The starting design is a 66-residue helical minibinder directed at a bacterial DinB-like domain-containing protein.

Target: MEAAYFKRQLAINRDRIAALARGVPEEQACWKPDPESWSILEVVNHLADEEELDFPARLKIIIEKSEKPWTPIDPEAWVIEGQYNEKDLYESLTRYMTLRNANLEWLDSVENPDWDMVYEAPFGEIKAGDMFVSWVIHDLLHLRQLVELQRLYLEDRIKPFRLDYAGDMGIPEEEPVKIETE

Starting design: RIKVDAYLPDALEESSQDISIFARIAVRNGGDEIMAELRPKLSPETYERLRKKYERAKRRYERRRR

The predicted pose of the binder on its target:
């Protein structure tokens, strides 16, 4: 496992996420392309809650060989109960950045983690390495989602101008860019 | 090998995250057979949430194989 490379990816993707979300006007930030999709604001708050309660929390339990059971995680309920689309974008992004920075400090403090350490989850065995790389890839799934949200918002607002010169807009025509998260 | 003892059904009743993870795993590990085995062990509401995610994951898996 090239842990240093993946730690660097978490730092880089933190900055990429911030670059895509910072300064987005409120109307755009809370906009949803359809009722089943998330807004930019909802994605940012999802990433913040996942950073606090999911990937790093569960990874710590595996690596530290803790006797603690995994806490139940309900991202779908959190979006609604946490009223993500009513939050302030600047505050939400600041919370995400603070949590990611703390998690990067924690990762730096862990000497020679056993990435092959196994946790017996209800759905089967999972290794510390599986959780770690899933955390890194999860950033990329939501980066794709954030880019698509911005493209869709602009497309709705570019009239009377046409986009034929830009390229083929047919990327997943039947599957919206909404990521079911862990 | 996926076990359908109380550990898995209980987790699925408590966590939409575990529902989502298992749905993806199930596509490659038992498929429709494991879903049928789970059906009587879950509340109707939880099974319907799992079924929807399972069918979505199955469609994505089949597209990637093309």

The binder's first helix lies against target P122 and P72. Its second helix begins with backbone hydrogen bonds to target I73 and continues past target F123, while its fourth helix offers basic side chains to target D74, E76 and E175. All structures and effects on binding described here are computed, not measured. Each trial makes substitutions in the reference, the best binder so far.

## Trial 1

The substitutions are L8→W, E14→S and R60→A. L8 rests on target P122 and E14 on target P72, while R60 only grazes target E175 and K178. When these are combined, predicted binding gets much worse. The variant has no reliable placement on the target. Tryptophan may be too bulky beside the proline, but its effect is not isolated.

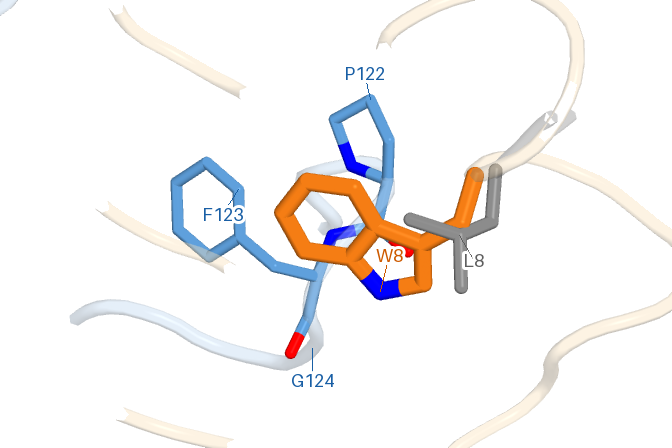
L8→W overlaid on the reference pose near target P122 and F123, with the old side chain gray, the new one orange and target residues blue. Only one of the repeated predictions is pictured each time, with dashes for its possible hydrogen bonds; only those that persist from model to model count as bonds in the text.

## Trial 2

Q17→Y, D18→S and I21→T alter the second helix. Q17 hydrogen-bonds to target D54 and I73, D18 pairs with target R58, and both D18 and I21 touch target F123. We'd expect this variant to bind far more weakly than the reference. Its pose is uncertain. Losing a charge pair and nonpolar surface together is a plausible cause.

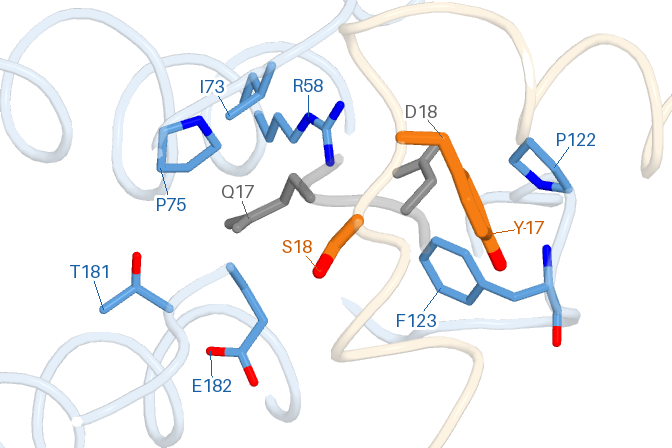
Q17→Y and D18→S overlaid on the reference pose near target R58, I73 and F123.

## Trial 3

This trial combines S20→G, I21→Y and R24→Q. I21 meets target F123, R24 brushes target E180, and S20 has no stable partner. Engineered into the reference, the substitutions loosen predicted binding. No dependable pose emerges. Glycine could destabilize the helix, or tyrosine could fit poorly against the target's ring.

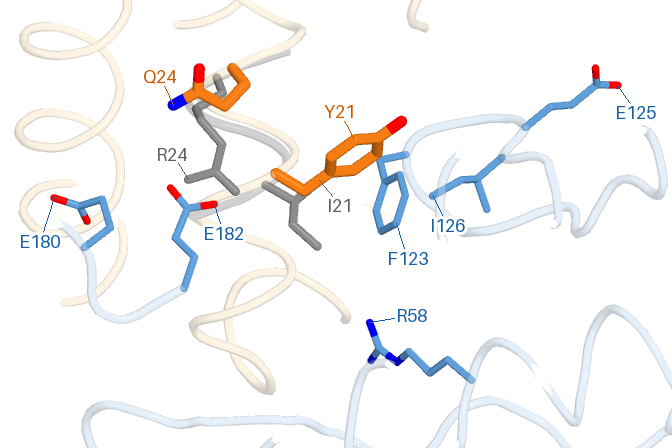
I21→Y and R24→Q near target F123, I126 and E180.

## Trial 4

Y7→V accompanies I21→E. Y7 hydrogen-bonds to the backbone of target E120 and covers target A121 and P122, while I21 leans on target F123. Relative to the reference, the pair makes the modelled interaction weaker. The placement is unresolved, but valine's side chain cannot hydrogen-bond, and glutamate probably suits an aromatic neighbor poorly.

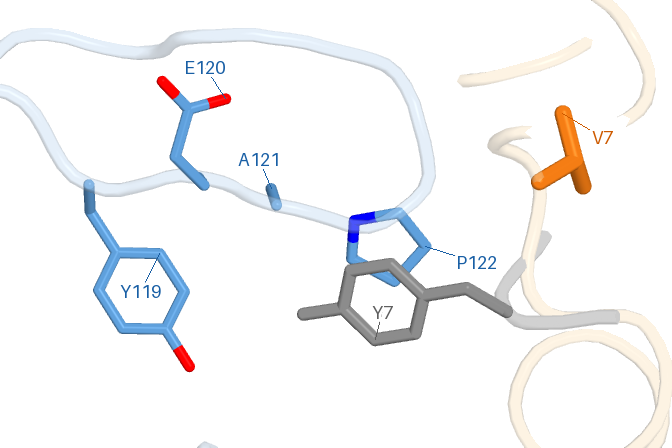
Y7→V overlaid on the reference pose beside target E120, A121 and P122.

## Trial 5

Next come S16→N, F22→Y and R49→Q. S16 hydrogen-bonds to target I73 and D74, F22 contacts target F123, and R49 forms salt bridges with target D74 and E76. With these substitutions, computed binding gets much worse. The variant finds no convincing pose. Crowding at position 16, the added hydroxyl or the lost charge could each contribute.

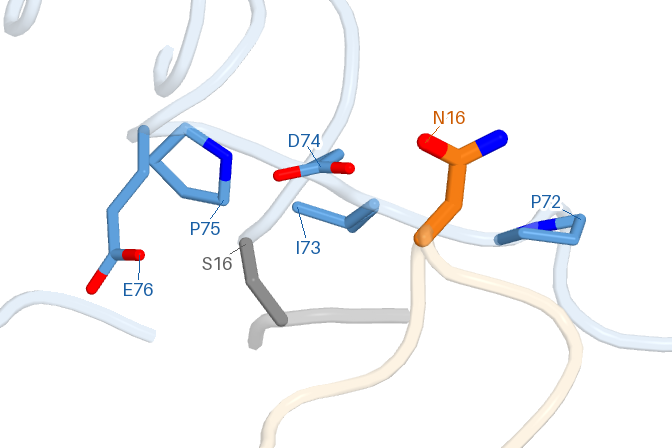
S16→N overlaid on the reference pose beside target I73, D74 and E76.

## Trial 6

R49→H replaces the arginine paired with target D74 and E76, and R60→K replaces one at the fringe, near target E175. We'd expect binding on par with the reference, which stays in place. H49 hydrogen-bonds to target E76, and K60 still skims target E175. A hydrogen bond apparently can stand in for the salt bridges at position 49.

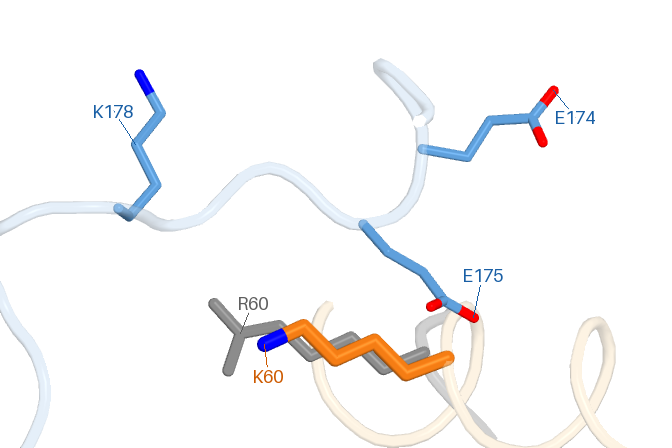
R60→K near target E174, E175 and K178.

## Trial 7

A11→M is paired with S16→G. A11 touches only target P122, while S16 bonds to target I73 and D74 and lies against target E76. Built into the reference, the pair tightens predicted binding, and both substitutions are carried forward.

M11 now reaches target W70 and P72 as well as P122, and G16 keeps the backbone bond to target I73. Binder Y7 trades its bond to target E120 for one to Y119, and binder D18 leaves target F123. Flexible, nonpolar methionine probably fills space among the target's rings that alanine leaves empty, although glycine may share the credit.

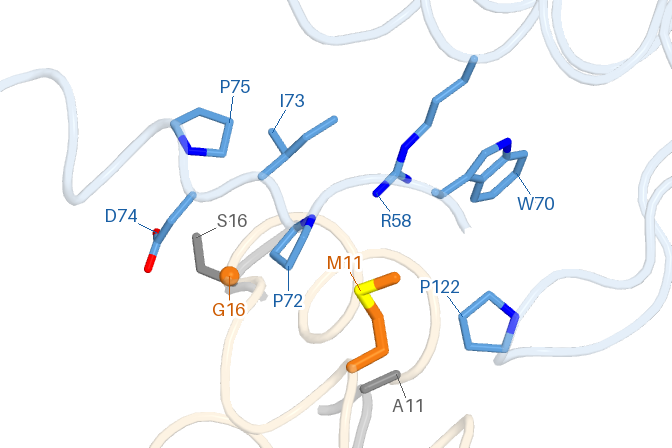
S16→G and A11→M near target W70, P72, I73 and P122.

## Trial 8

The substitutions are M11→T, I21→L and R63→L. M11 spans target W70, P72 and P122, I21 meets target F123, and R63 has no lasting contact in this reference. Together they make the predicted interaction far weaker. No pose can be trusted, but short, branched threonine seems unlikely to match methionine's reach.

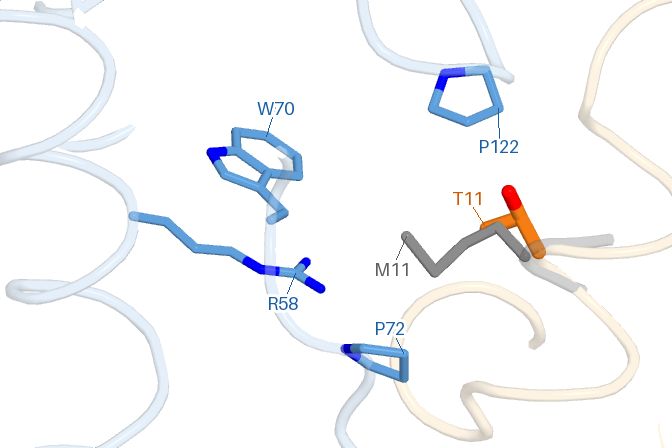
M11→T near target W70, P72 and P122.

## Trial 9

This trial makes Y7→A, G16→S and K53→R. Y7 engages target Y119, A121 and P122, G16 bonds to target I73, and K53 pairs with target E76. For this set, modelled binding gets much worse. The pose is unsettled. Since serine served at position 16 earlier and arginine keeps the charge, shortening position 7 is the likeliest cause.

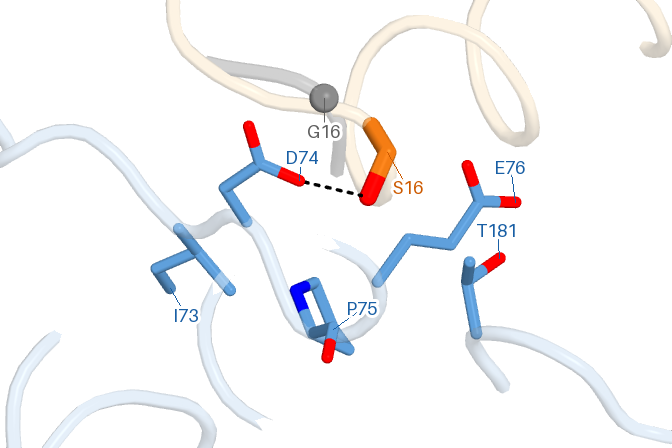
G16→S beside target I73, D74 and E76.

## Trial 10

Y7→I removes the tyrosine bonded to target Y119, and D18→Y removes the partner of target R58. We'd expect much weaker binding than the reference's. No reliable complex results. Both new side chains offer nonpolar surface, which may be a poor exchange for a hydrogen bond and a salt bridge.

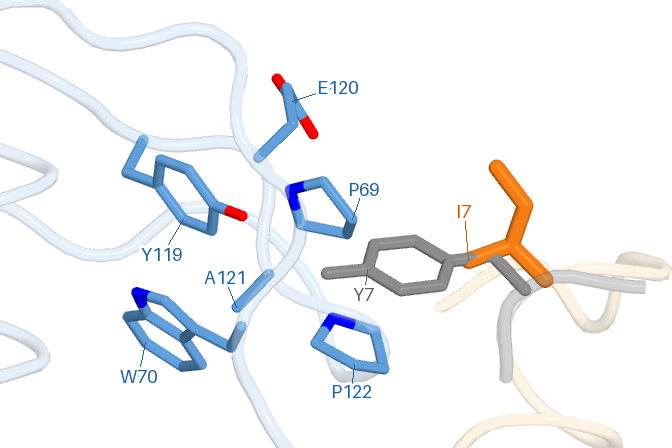
Y7→I overlaid on the reference pose near target Y119, A121 and P122.

## Trial 11

R56→N and R60→H change fourth-helix residues that make no consistent target contact. Introduced into the reference, they greatly loosen predicted binding. The variant lacks a credible pose, and the contacts do not explain why.

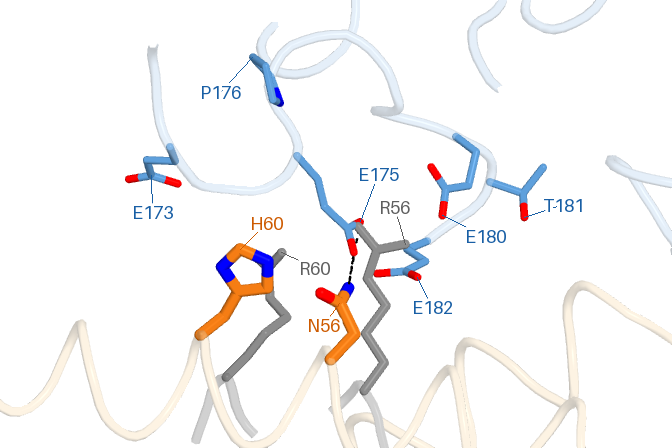
R60→H and R56→N near target E173, E175 and E180.

## Trial 12

Y7→R, E14→A and I25→R are made together. Y7 engages target Y119, A121 and P122, E14 lies on target P72, and I25 on target F123. Relative to the reference, they make the computed interaction stronger, and all three are kept.

R7 hydrogen-bonds to the backbone of target E120 while resting on P122. R25 does likewise with the backbone of target E125 and the ring of F123, and A14 still touches target P72. Binder D5 gains contact with target P122, whereas binder Q17 loses target D54 and P75. Arginine may suit both sites because its long stem covers a nonpolar surface while its tip reaches a backbone carbonyl.

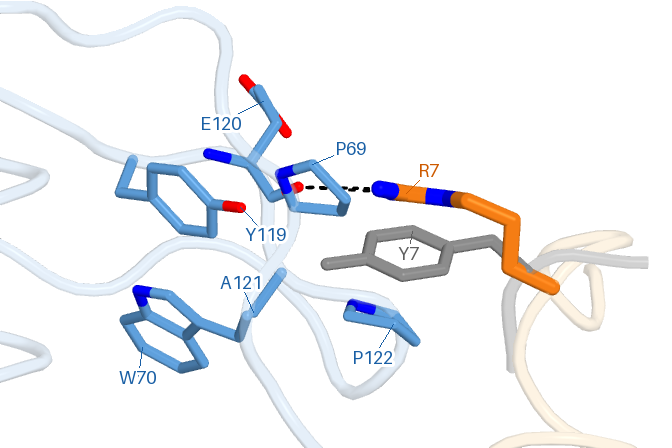
Y7→R near target Y119, E120 and P122.

## Trial 13

This trial combines I2→E, K41→L and R56→H. I2 and K41 have no regular target partner, while R56 now forms a salt bridge with target E180. With these substitutions, predicted binding gets better, and the variant becomes the reference. None of the new residues holds a contact, although binder Q17 regains target P75. The contacts leave the gain largely unexplained, and the cause may be indirect.

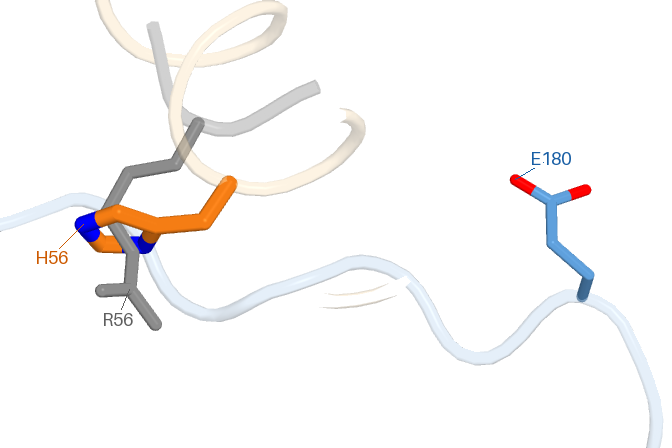
R56→H near target E180.

## Trial 14

S15→T is joined by R59→I. S15, in the loop between the first two helices, touches target P72 and hydrogen-bonds to the backbone of target I73. R59 has no fixed partner. We'd expect this variant to bind far more weakly. Its placement is doubtful, perhaps because threonine's extra methyl group crowds the loop.

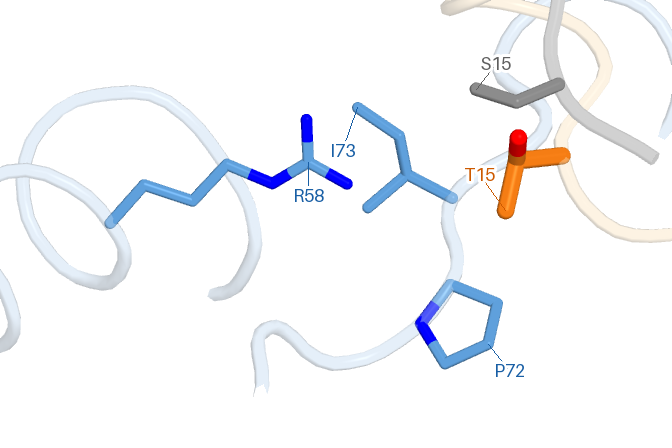
S15→T near target R58, P72 and I73.

## Trial 15

The substitutions are R7→F, Q17→N and R49→V. R7 bonds to target E120, Q17 lies along target I73 and P75, and R49 pairs with target D74. Placed in the reference, they sharply loosen modelled binding. No clear pose remains. Phenylalanine and valine lack polar tips, and asparagine is shorter than glutamine, so several contacts may fail together.

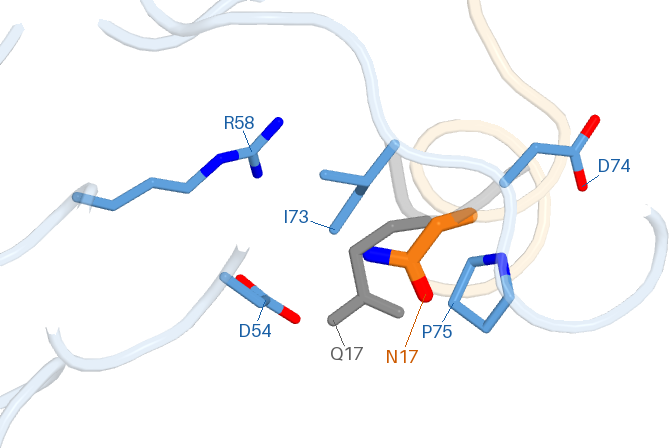
Q17→N near target D54, I73 and P75.

## Trial 16

R7→S, I21→F and R59→Q come next. R7 engages target E120 and P122, I21 meets target F123, and R59 has no persistent contact. Relative to the reference, they make the predicted interaction much weaker. F21 touches both target F123 and I126, but S7 loses the hydrogen bond and only grazes target P122. The loss at position 7 plausibly outweighs any added packing.

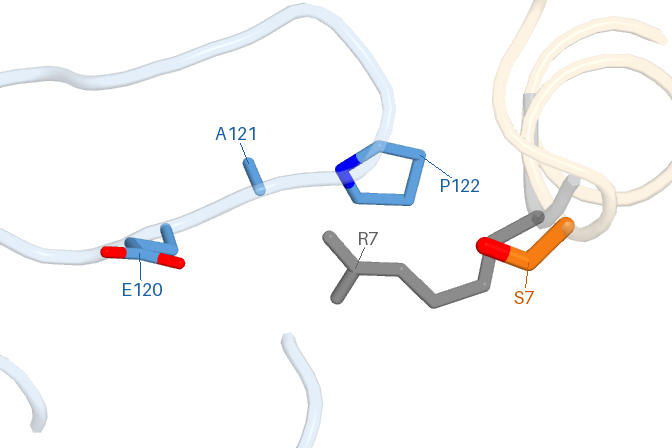
R7→S beside target E120, A121 and P122.

## Trial 17

This trial makes Q17→M, F22→W and R63→W. Q17 lies along target I73 and P75, F22 contacts target F123, and R63 currently pairs with target E175. Computed binding gets much worse. The pose is uncertain, and excess bulk or the lost salt bridge could be responsible.

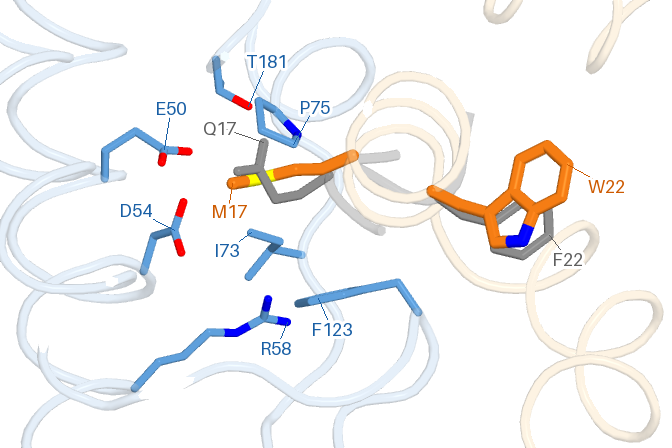
Q17→M and F22→W near target I73, P75 and F123.

## Trial 18

D5→E, M11→K and S15→W are combined. D5 touches target P122, M11 spans target W70, P72 and P122, and S15 bonds to target I73. We'd expect far weaker binding than the reference's. The variant has no dependable placement. Lysine would put a charge among nonpolar rings, and tryptophan may overfill the loop site.

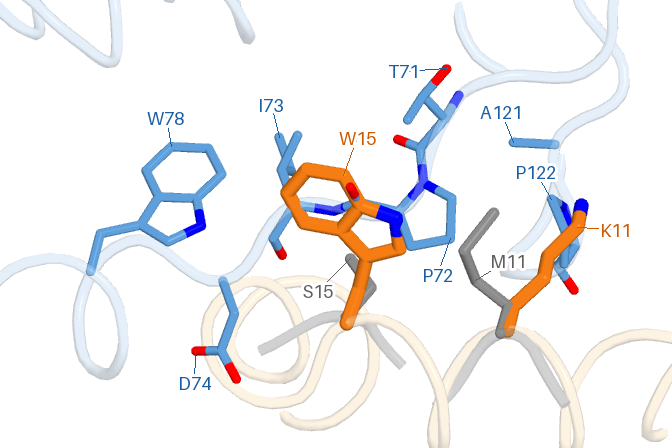
S15→W and M11→K overlaid on the reference pose near target P72, I73 and P122.

## The resulting design

The best design is the trial 13 variant, carrying I2→E, Y7→R, A11→M, E14→A, S16→G, I25→R, K41→L and R56→H. It is predicted to bind far better than the start, with a confidently modelled interface.

Final design: REKVDARLPDMLEASGQDISIFARRAVRNGGDEIMAELRPLLSPETYERLRKKYEHAKRRYERRRR

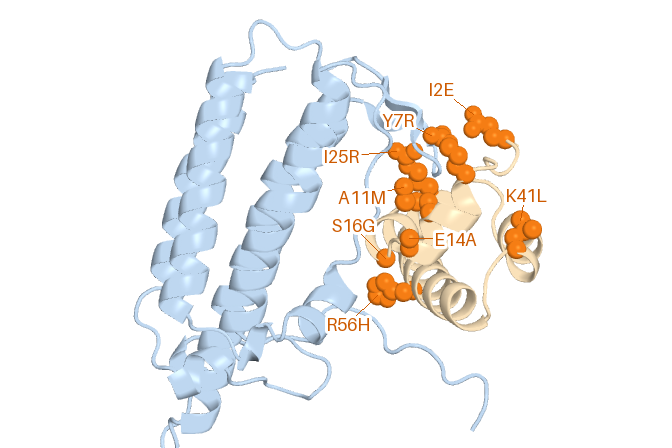
The final complex, with the target pale blue, the binder pale orange and side chains that differ from the start as orange spheres.

## What the target favors

Because substitutions came in groups, these preferences are inferences. The predictions favor a long, nonpolar side chain at binder position 11, reaching target W70, P72 and P122, with L8 alongside. At positions 7 and 25 they favor arginine, which combines packing on target P122 or F123 with a hydrogen bond to the neighboring backbone. Binder I21 and F22 complete the cover over target F123.

Small binder residues at positions 14 to 16, followed by Q17, suit the close approach to target P72 and the backbone of I73. Around this core, binder D18 complements target R58, and binder R49, K53 and R63 complement target D74, E76 and E175, with histidine tolerated at 49.

The predictions argue against short or purely nonpolar side chains at binder position 7, short or charged ones at 11, and extra bulk at 8, 15 and 22. Every variant that replaces Q17, D18 or I21 also fares worse, so these are best retained.